How can a nanobody grip a surface on which exposed β-strands mix greasy methionine, valine and phenylalanine side chains with charged ones? It must cover the nonpolar patches without leaving charges or backbone groups starved of partners. The target here is a Tat pathway signal protein from Hyphomicrobiales. All structures and outcomes below come from computer prediction, not from measurement.

Target sequence: MAGKSGLASALAAAVMLSAPVMSANAAPEASVDIELNRLEQNGEACRMTFVTRNGLSADLESSGFEMVVFDAKGLVKMMTVFDFGALPAGKTVVRRFDLPDTGCESVSRILVNGAARCKGAGIEAADCAKALKTKNLTDAEFGS

Starting nanobody: EVQLVESGGGLVQAGGSLRLSCVASGIGESLTMIAWYRQPPGNERDWVATINPQMGYVADSVKGRFTVSRDNAKNTLYLQMNSLEPEDTATYYCWDLWNLIWGQGTLVTVSS

In silico complex, binder last:
């Protein structure tokens, strides 16, 4: 009678540490925010209210965006640079412009076609176009 | 006080040319918030042209015939109208989108 059988099964449980794949959190991009807040009939004119915020790190001593206004048939009603003026860093500014002889219900879209002016310390004209974010609180289309 | 004064209108035969002027006073800075409009007899005012630092914009109906320019030293906006057609007959106005001010207008009549 000879029985040598020592079965020591040390199953080392390999703890698979699933390292979370951490997506690097991108720093929030600085932005120039333009919100079309309201279209309001003011007599014969359609009043456009814009709420703007300079989310860049530097003051803008001047700013202006080229916008195209389309009528209900999708035809260009008007195109110009809307001057938002100086925009201090981090500040929100409200601007209003009247489209003369225009019913607000006839405005189908306002297109932000580009940045025409954007001046500040360390700011080039193209920086505002790249940083642009739009928001729309109206029934018309608004954006770039 | 902001004022806009148009001039240069008149009677011209079809195919002719006119240059309109809009002299702005009291605006302080820039002509970029000032646009050309026109009102044909019995019709509503329509946008004609604007200018920014880079370029002028004109309505499709006048593209290739009208150009807009400015002289900041004189606070004057110009509308050069070439190849005029009878449908260009209108009173031409400047509008200040910021100060909400019309000029008094200048009449252009294009005879056939």

Numbering runs sequentially along each chain, without an antibody scheme. Each trial is compared with the parent sequence, meaning the best design so far.

Problem 1. In the binder's CDR2, Y57 hydrogen-bonds to target E66 and rests against E66 and M79. What does Y57->I do?

Solution. Computed binding drops sharply, and the model cannot place the binder reliably. Branched isoleucine is probably a poor substitute for the flat ring, its hydroxyl, or both.

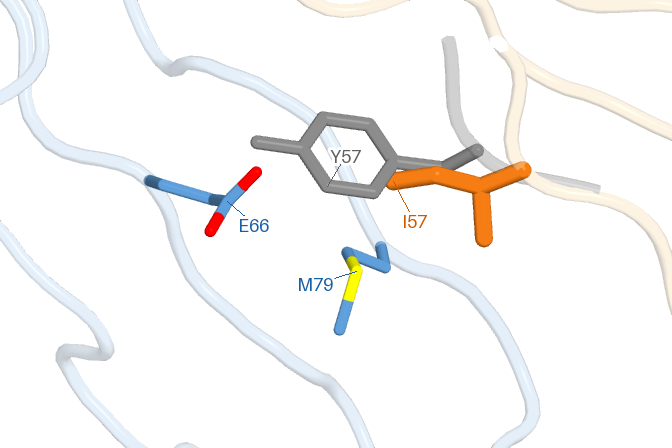
Y57->I beside target E66 and M79, with the old side chain gray, the new one orange and target residues blue. Here and below, any dashes link polar atoms that lie close in one sampled model; only those that persist from model to model count as bonds in the text.

Problem 2. What about Y57->F, which keeps the ring lying on target E66 and M79 but removes the hydroxyl?

Solution. Computed binding is about level, and the parent sequence stays. F57 touches both residues without the hydrogen bond, suggesting that the ring matters more than the hydroxyl.

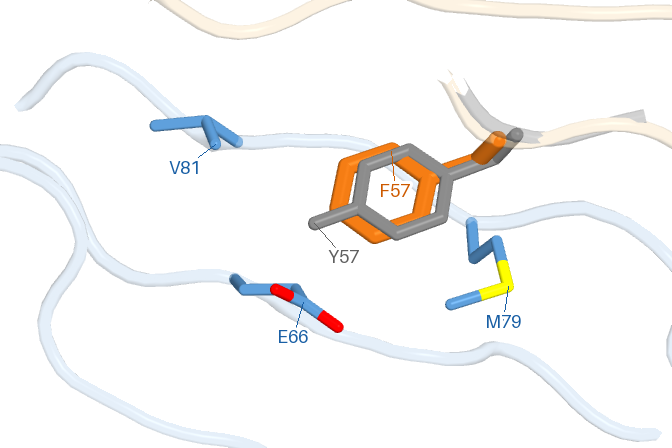
Y57->F with target E66, M79 and V81.

Problem 3. Binder M33 in CDR1 touches target F82, D83 and F97. Binder N52 in CDR2 hydrogen-bonds to target E66 and touches V81, while binder L97 in CDR3 meets target M78 and F82. How does M33->W + N52->F + L97->E fare?

Solution. The variant is far less likely to bind, by the model, and has no dependable pose. Added bulk or a charge among nonpolar groups could be responsible, but the replacements cannot be separated.

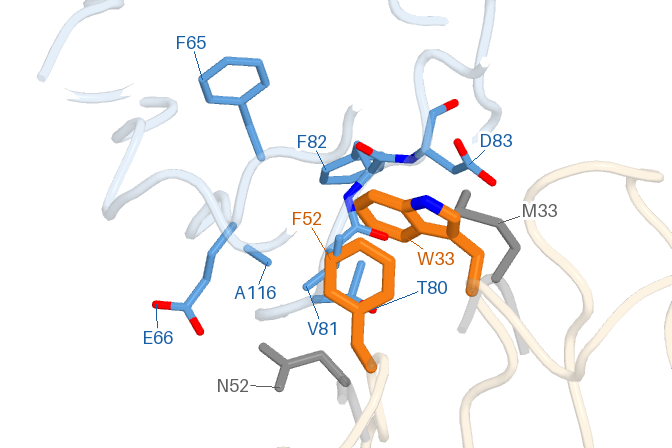
M33->W and N52->F laid onto the earlier pose, near target E66, V81, F82 and D83.

Problem 4. In CDR2, T50 hydrogen-bonds to the backbone of target M79 and touches T80. Binder P53 grazes target R117, and Y57 lies on target E66 and M79. What follows from T50->L + P53->Q + Y57->W?

Solution. This set is expected to hurt badly, and no trustworthy pose emerges. Crowding against the strand is plausible, though no single replacement can be blamed.

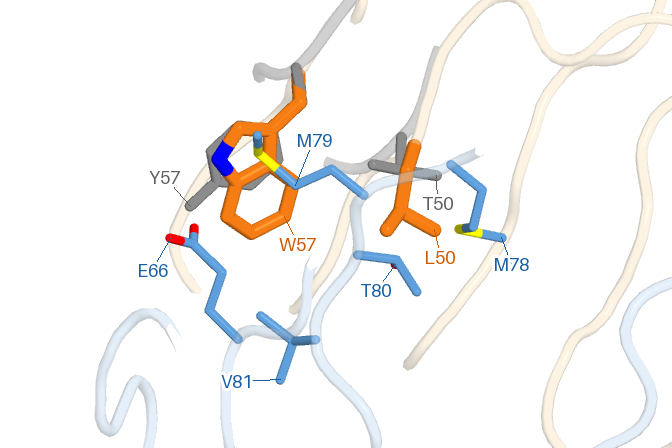
Y57->W and T50->L laid onto the earlier pose, near target E66, M79, T80 and V81.

Problem 5. Binder P53 makes only glancing contact with target R117. What does P53->G change?

Solution. Computed binding rises greatly, and G53 is carried forward. Glycine makes no lasting contact itself. However, binder N52 trades its hydrogen bond to target E66 for bonds to R117 and the V81 backbone. Binder M55 reaches target V81, while W47 leaves target K77. Removing proline's constraint probably lets CDR2 settle against the strand.

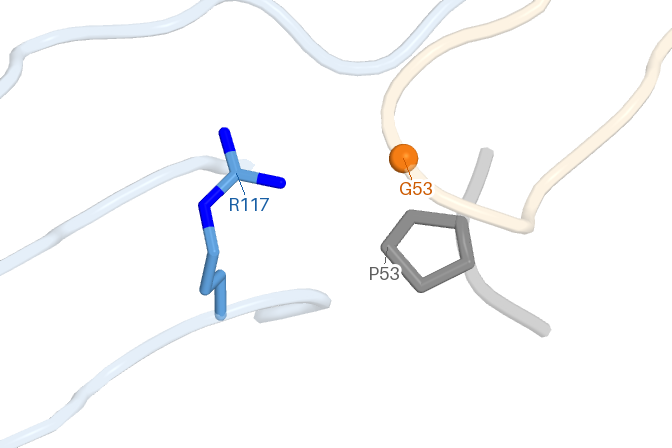
P53->G near target R117.

Problem 6. Binder Y57 now covers target E66, M79, T80 and V81, still hydrogen-bonding to E66. How does Y57->H compare?

Solution. It is expected to be a much weaker binder, and its placement becomes uncertain. Histidine's smaller, more polar ring may suit this partly greasy patch poorly.

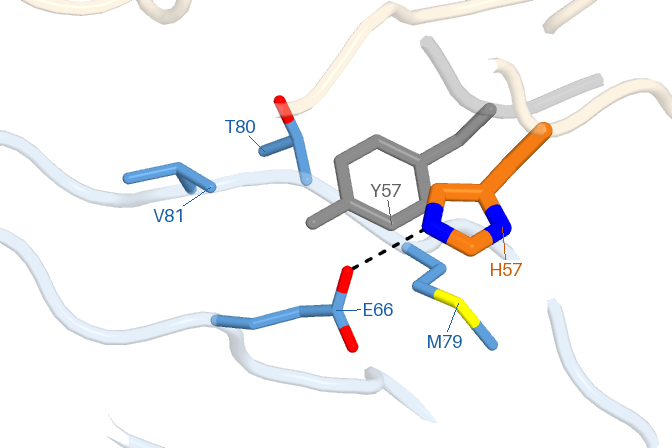
Y57->H with target E66, M79, T80 and V81.

Problem 7. In CDR3, L100 leans on target D98. What is the effect of L100->F?

Solution. The replacement is expected to help and joins the parent sequence. F100 touches target R47 and F97 as well as D98, and binder W95 gains packing on that aspartate. The wider coverage may explain the gain.

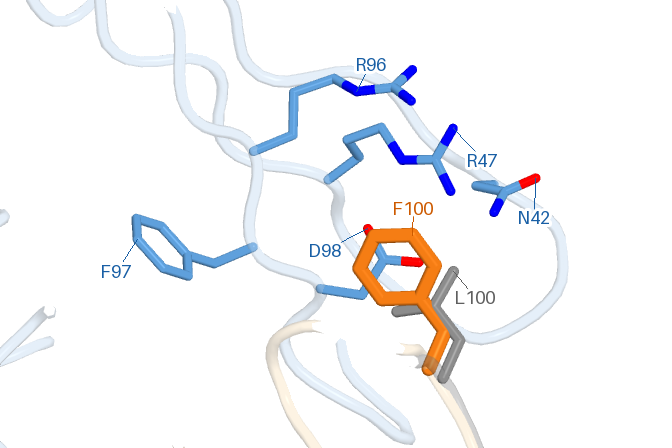
L100->F with target R47, F97 and D98.

Problem 8. Binder M33 lies against target F82, D83 and F97, and T50 against target T80. Binder N52 hydrogen-bonds to target R117 and the V81 backbone. What does M33->L + T50->N + N52->E do?

Solution. Computed binding falls steeply, with no credible pose. Although glutamate could in principle pair with target R117, the combination may disturb the fit along the strand. Individual effects remain unresolved.

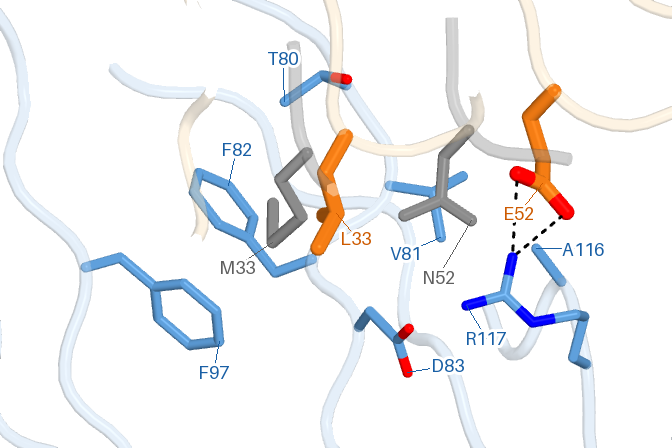
M33->L and N52->E with target V81, F82, D83, F97 and R117.

Problem 9. Given binder N52's hydrogen bonds to target R117 and the V81 backbone, what happens with N52->Y alone?

Solution. By the model, binding becomes far less likely. Y52 lands on target K77 and M78, and binder M55 loses target V81. In this parent sequence, the ring apparently forces a different pose.

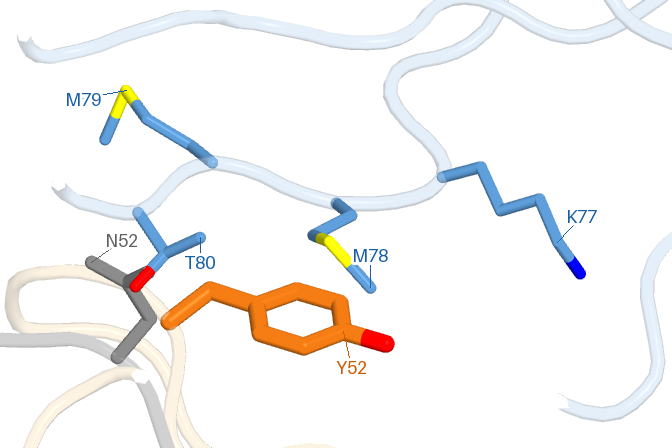
N52->Y with the old binder laid onto the new pose, near target K77, M78, M79 and T80.

Problem 10. Binder T50 sits against target T80. How does T50->N fare by itself?

Solution. It is expected to hurt greatly, even though N50 hydrogen-bonds to target T80. The new bond apparently cannot make up for threonine's compact packing.

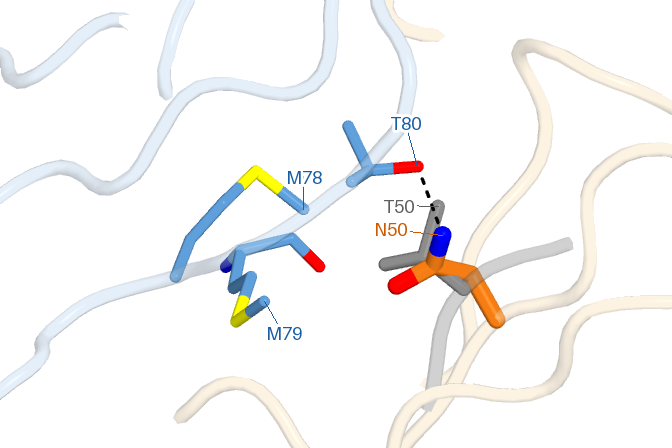
T50->N with target M78, M79 and T80.

Problem 11. In CDR3, W98 rests on target R95 and F97. What does W98->Q do?

Solution. Computed binding goes up, so Q98 is kept. It retains target F97 but loses R95. The contacts do not explain the gain.

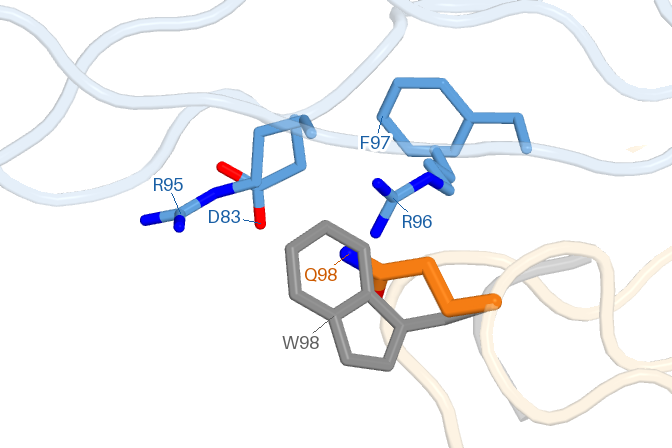
W98->Q with target R95, R96 and F97.

Problem 12. Binder N52 hydrogen-bonds to target V81 and R117, Y57 spans target E66 and M79 through V81, and F100 touches target R47, F97 and D98. What results from N52->Y + Y57->F + F100->A?

Solution. The variant is expected to be a stronger binder, and all three replacements are adopted. Y52 now lies on target V81, D83 and R117, F57 covers the same patch as before, and A100 keeps only target D98. Binder M55 gains target A116, W95 gains target A45, and L97 shifts from target F82 to M78. No replacement earns sole credit, but the contrast with trial 9 suggests that tyrosine's fit depends on the rest of the binder.

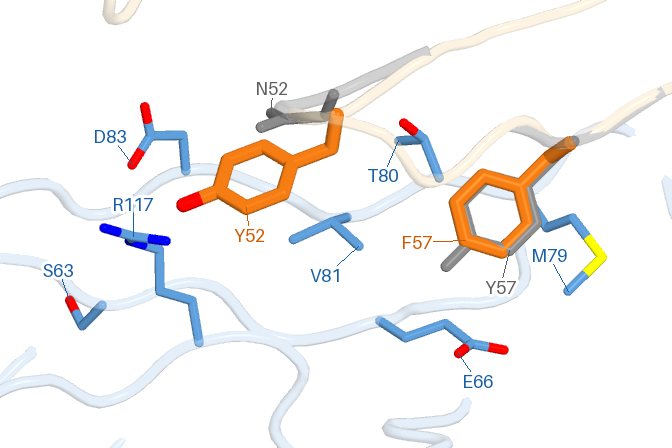
Y57->F and N52->Y with target E66, M79, V81, D83 and R117.

Problem 13. Binder F57 covers target E66, M79, T80 and V81. What about F57->D?

Solution. Computed binding goes down. D57 hydrogen-bonds to target T80 and the V81 backbone but brings its negative charge close to E66. Binder T50 loses its bond to the target M79 backbone, and Y52 leaves target D83 and R117. Repulsion and lost packing probably outweigh the new bonds.

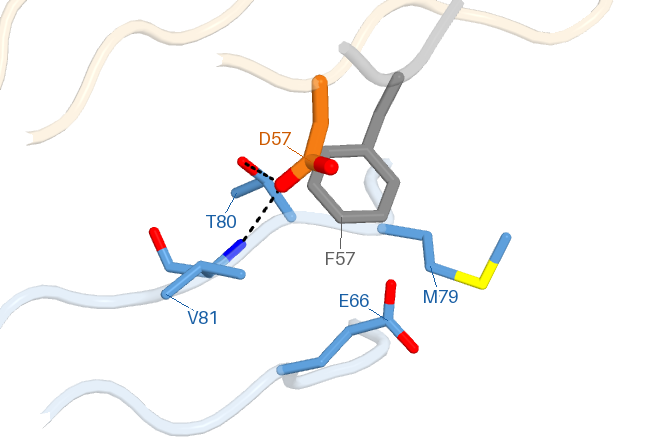
F57->D with target E66, M79, T80 and V81.

Problem 14. Binder L97 touches target M78 and pairs backbone to backbone with target D98. What does L97->V do?

Solution. The model makes this variant much less likely to bind. The backbone bond survives, but V97 touches target F97 instead of M78. Leucine's reach and shape seem to matter.

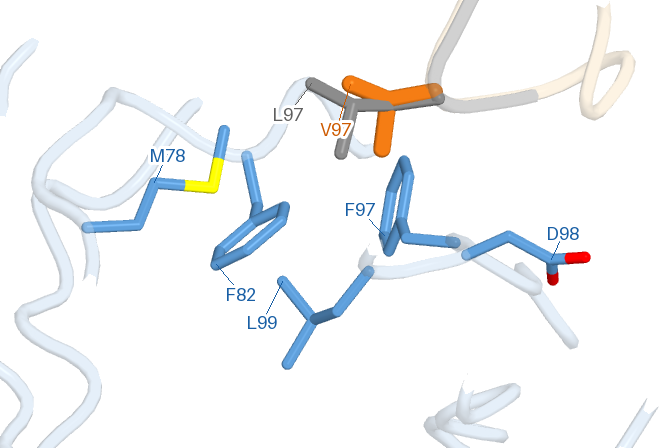
L97->V with target M78, F82, F97 and D98.

Problem 15. In CDR1, L31 brushes target D83 and G85. Binder T50 hydrogen-bonds to target T80 and the M79 backbone, and L97 meets target M78 and D98. How does L31->F + T50->F + L97->I fare?

Solution. The combination is expected to hurt severely. F31 finds no stable partner, and F50 touches target T80 and V81 without hydrogen bonds. I97 keeps the backbone bond but moves from target M78 to F82 and F97. Binder F57, W95 and Q98 lose target T80, A45 and F97, respectively. The losses at 50 and 97 are plausible causes, though neither is isolated.

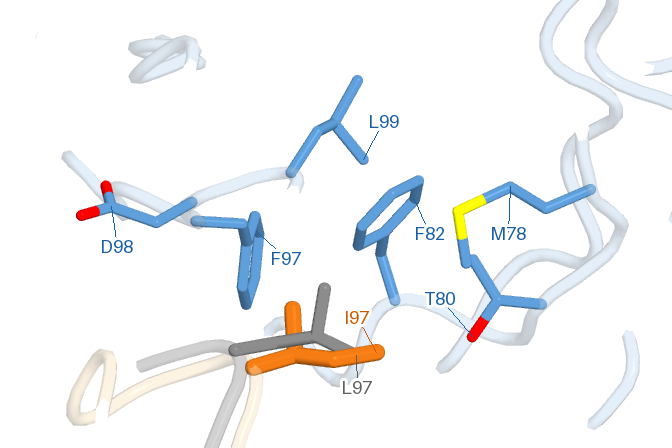
L97->I with target M78, F82, F97 and D98.

The best design comes from trial 12 and carries N52->Y + P53->G + Y57->F + W98->Q + L100->A relative to the start. It has a confidently modelled interface and is expected to be a much stronger binder than the starting nanobody.

Its sequence is: EVQLVESGGGLVQAGGSLRLSCVASGIGESLTMIAWYRQPPGNERDWVATIYGQMGFVADSVKGRFTVSRDNAKNTLYLQMNSLEPEDTATYYCWDLQNAIWGQGTLVTVSS

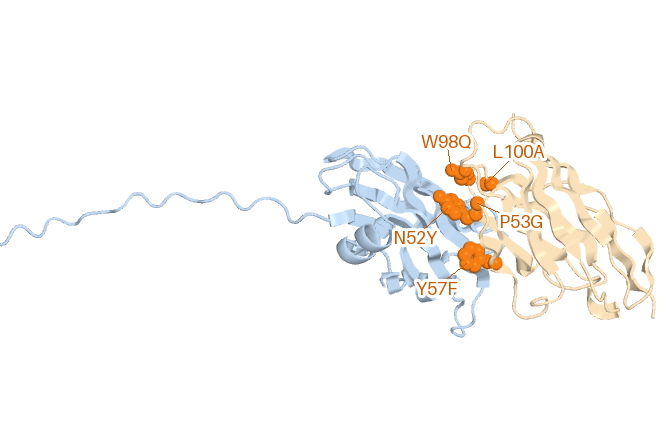
The final complex, with the target pale blue, the binder pale orange and side chains that differ from the start as orange spheres.

For this target, the predictions favor a CDR2 that lies along the M79 to V81 strand, with compact threonine at binder position 50, flexible glycine at 53, and phenylalanine or tyrosine at 57. Tyrosine at 52 is favored only with accompanying replacements. In CDR3, they favor leucine at 97 reaching target M78 and glutamine over tryptophan at 98, while 100 need not be large.

The modelled interface also rests on binder M33 against target F82 and F97, W47 against target M78 and M79, and Y37, W95 and W102 around target P100. Binder R45 forms a salt bridge with target D101. None of these binder positions is tested alone. The predictions argue against negative charge beside target E66, isoleucine or histidine at binder position 57, valine at 97, and giving up close packing for a new hydrogen bond.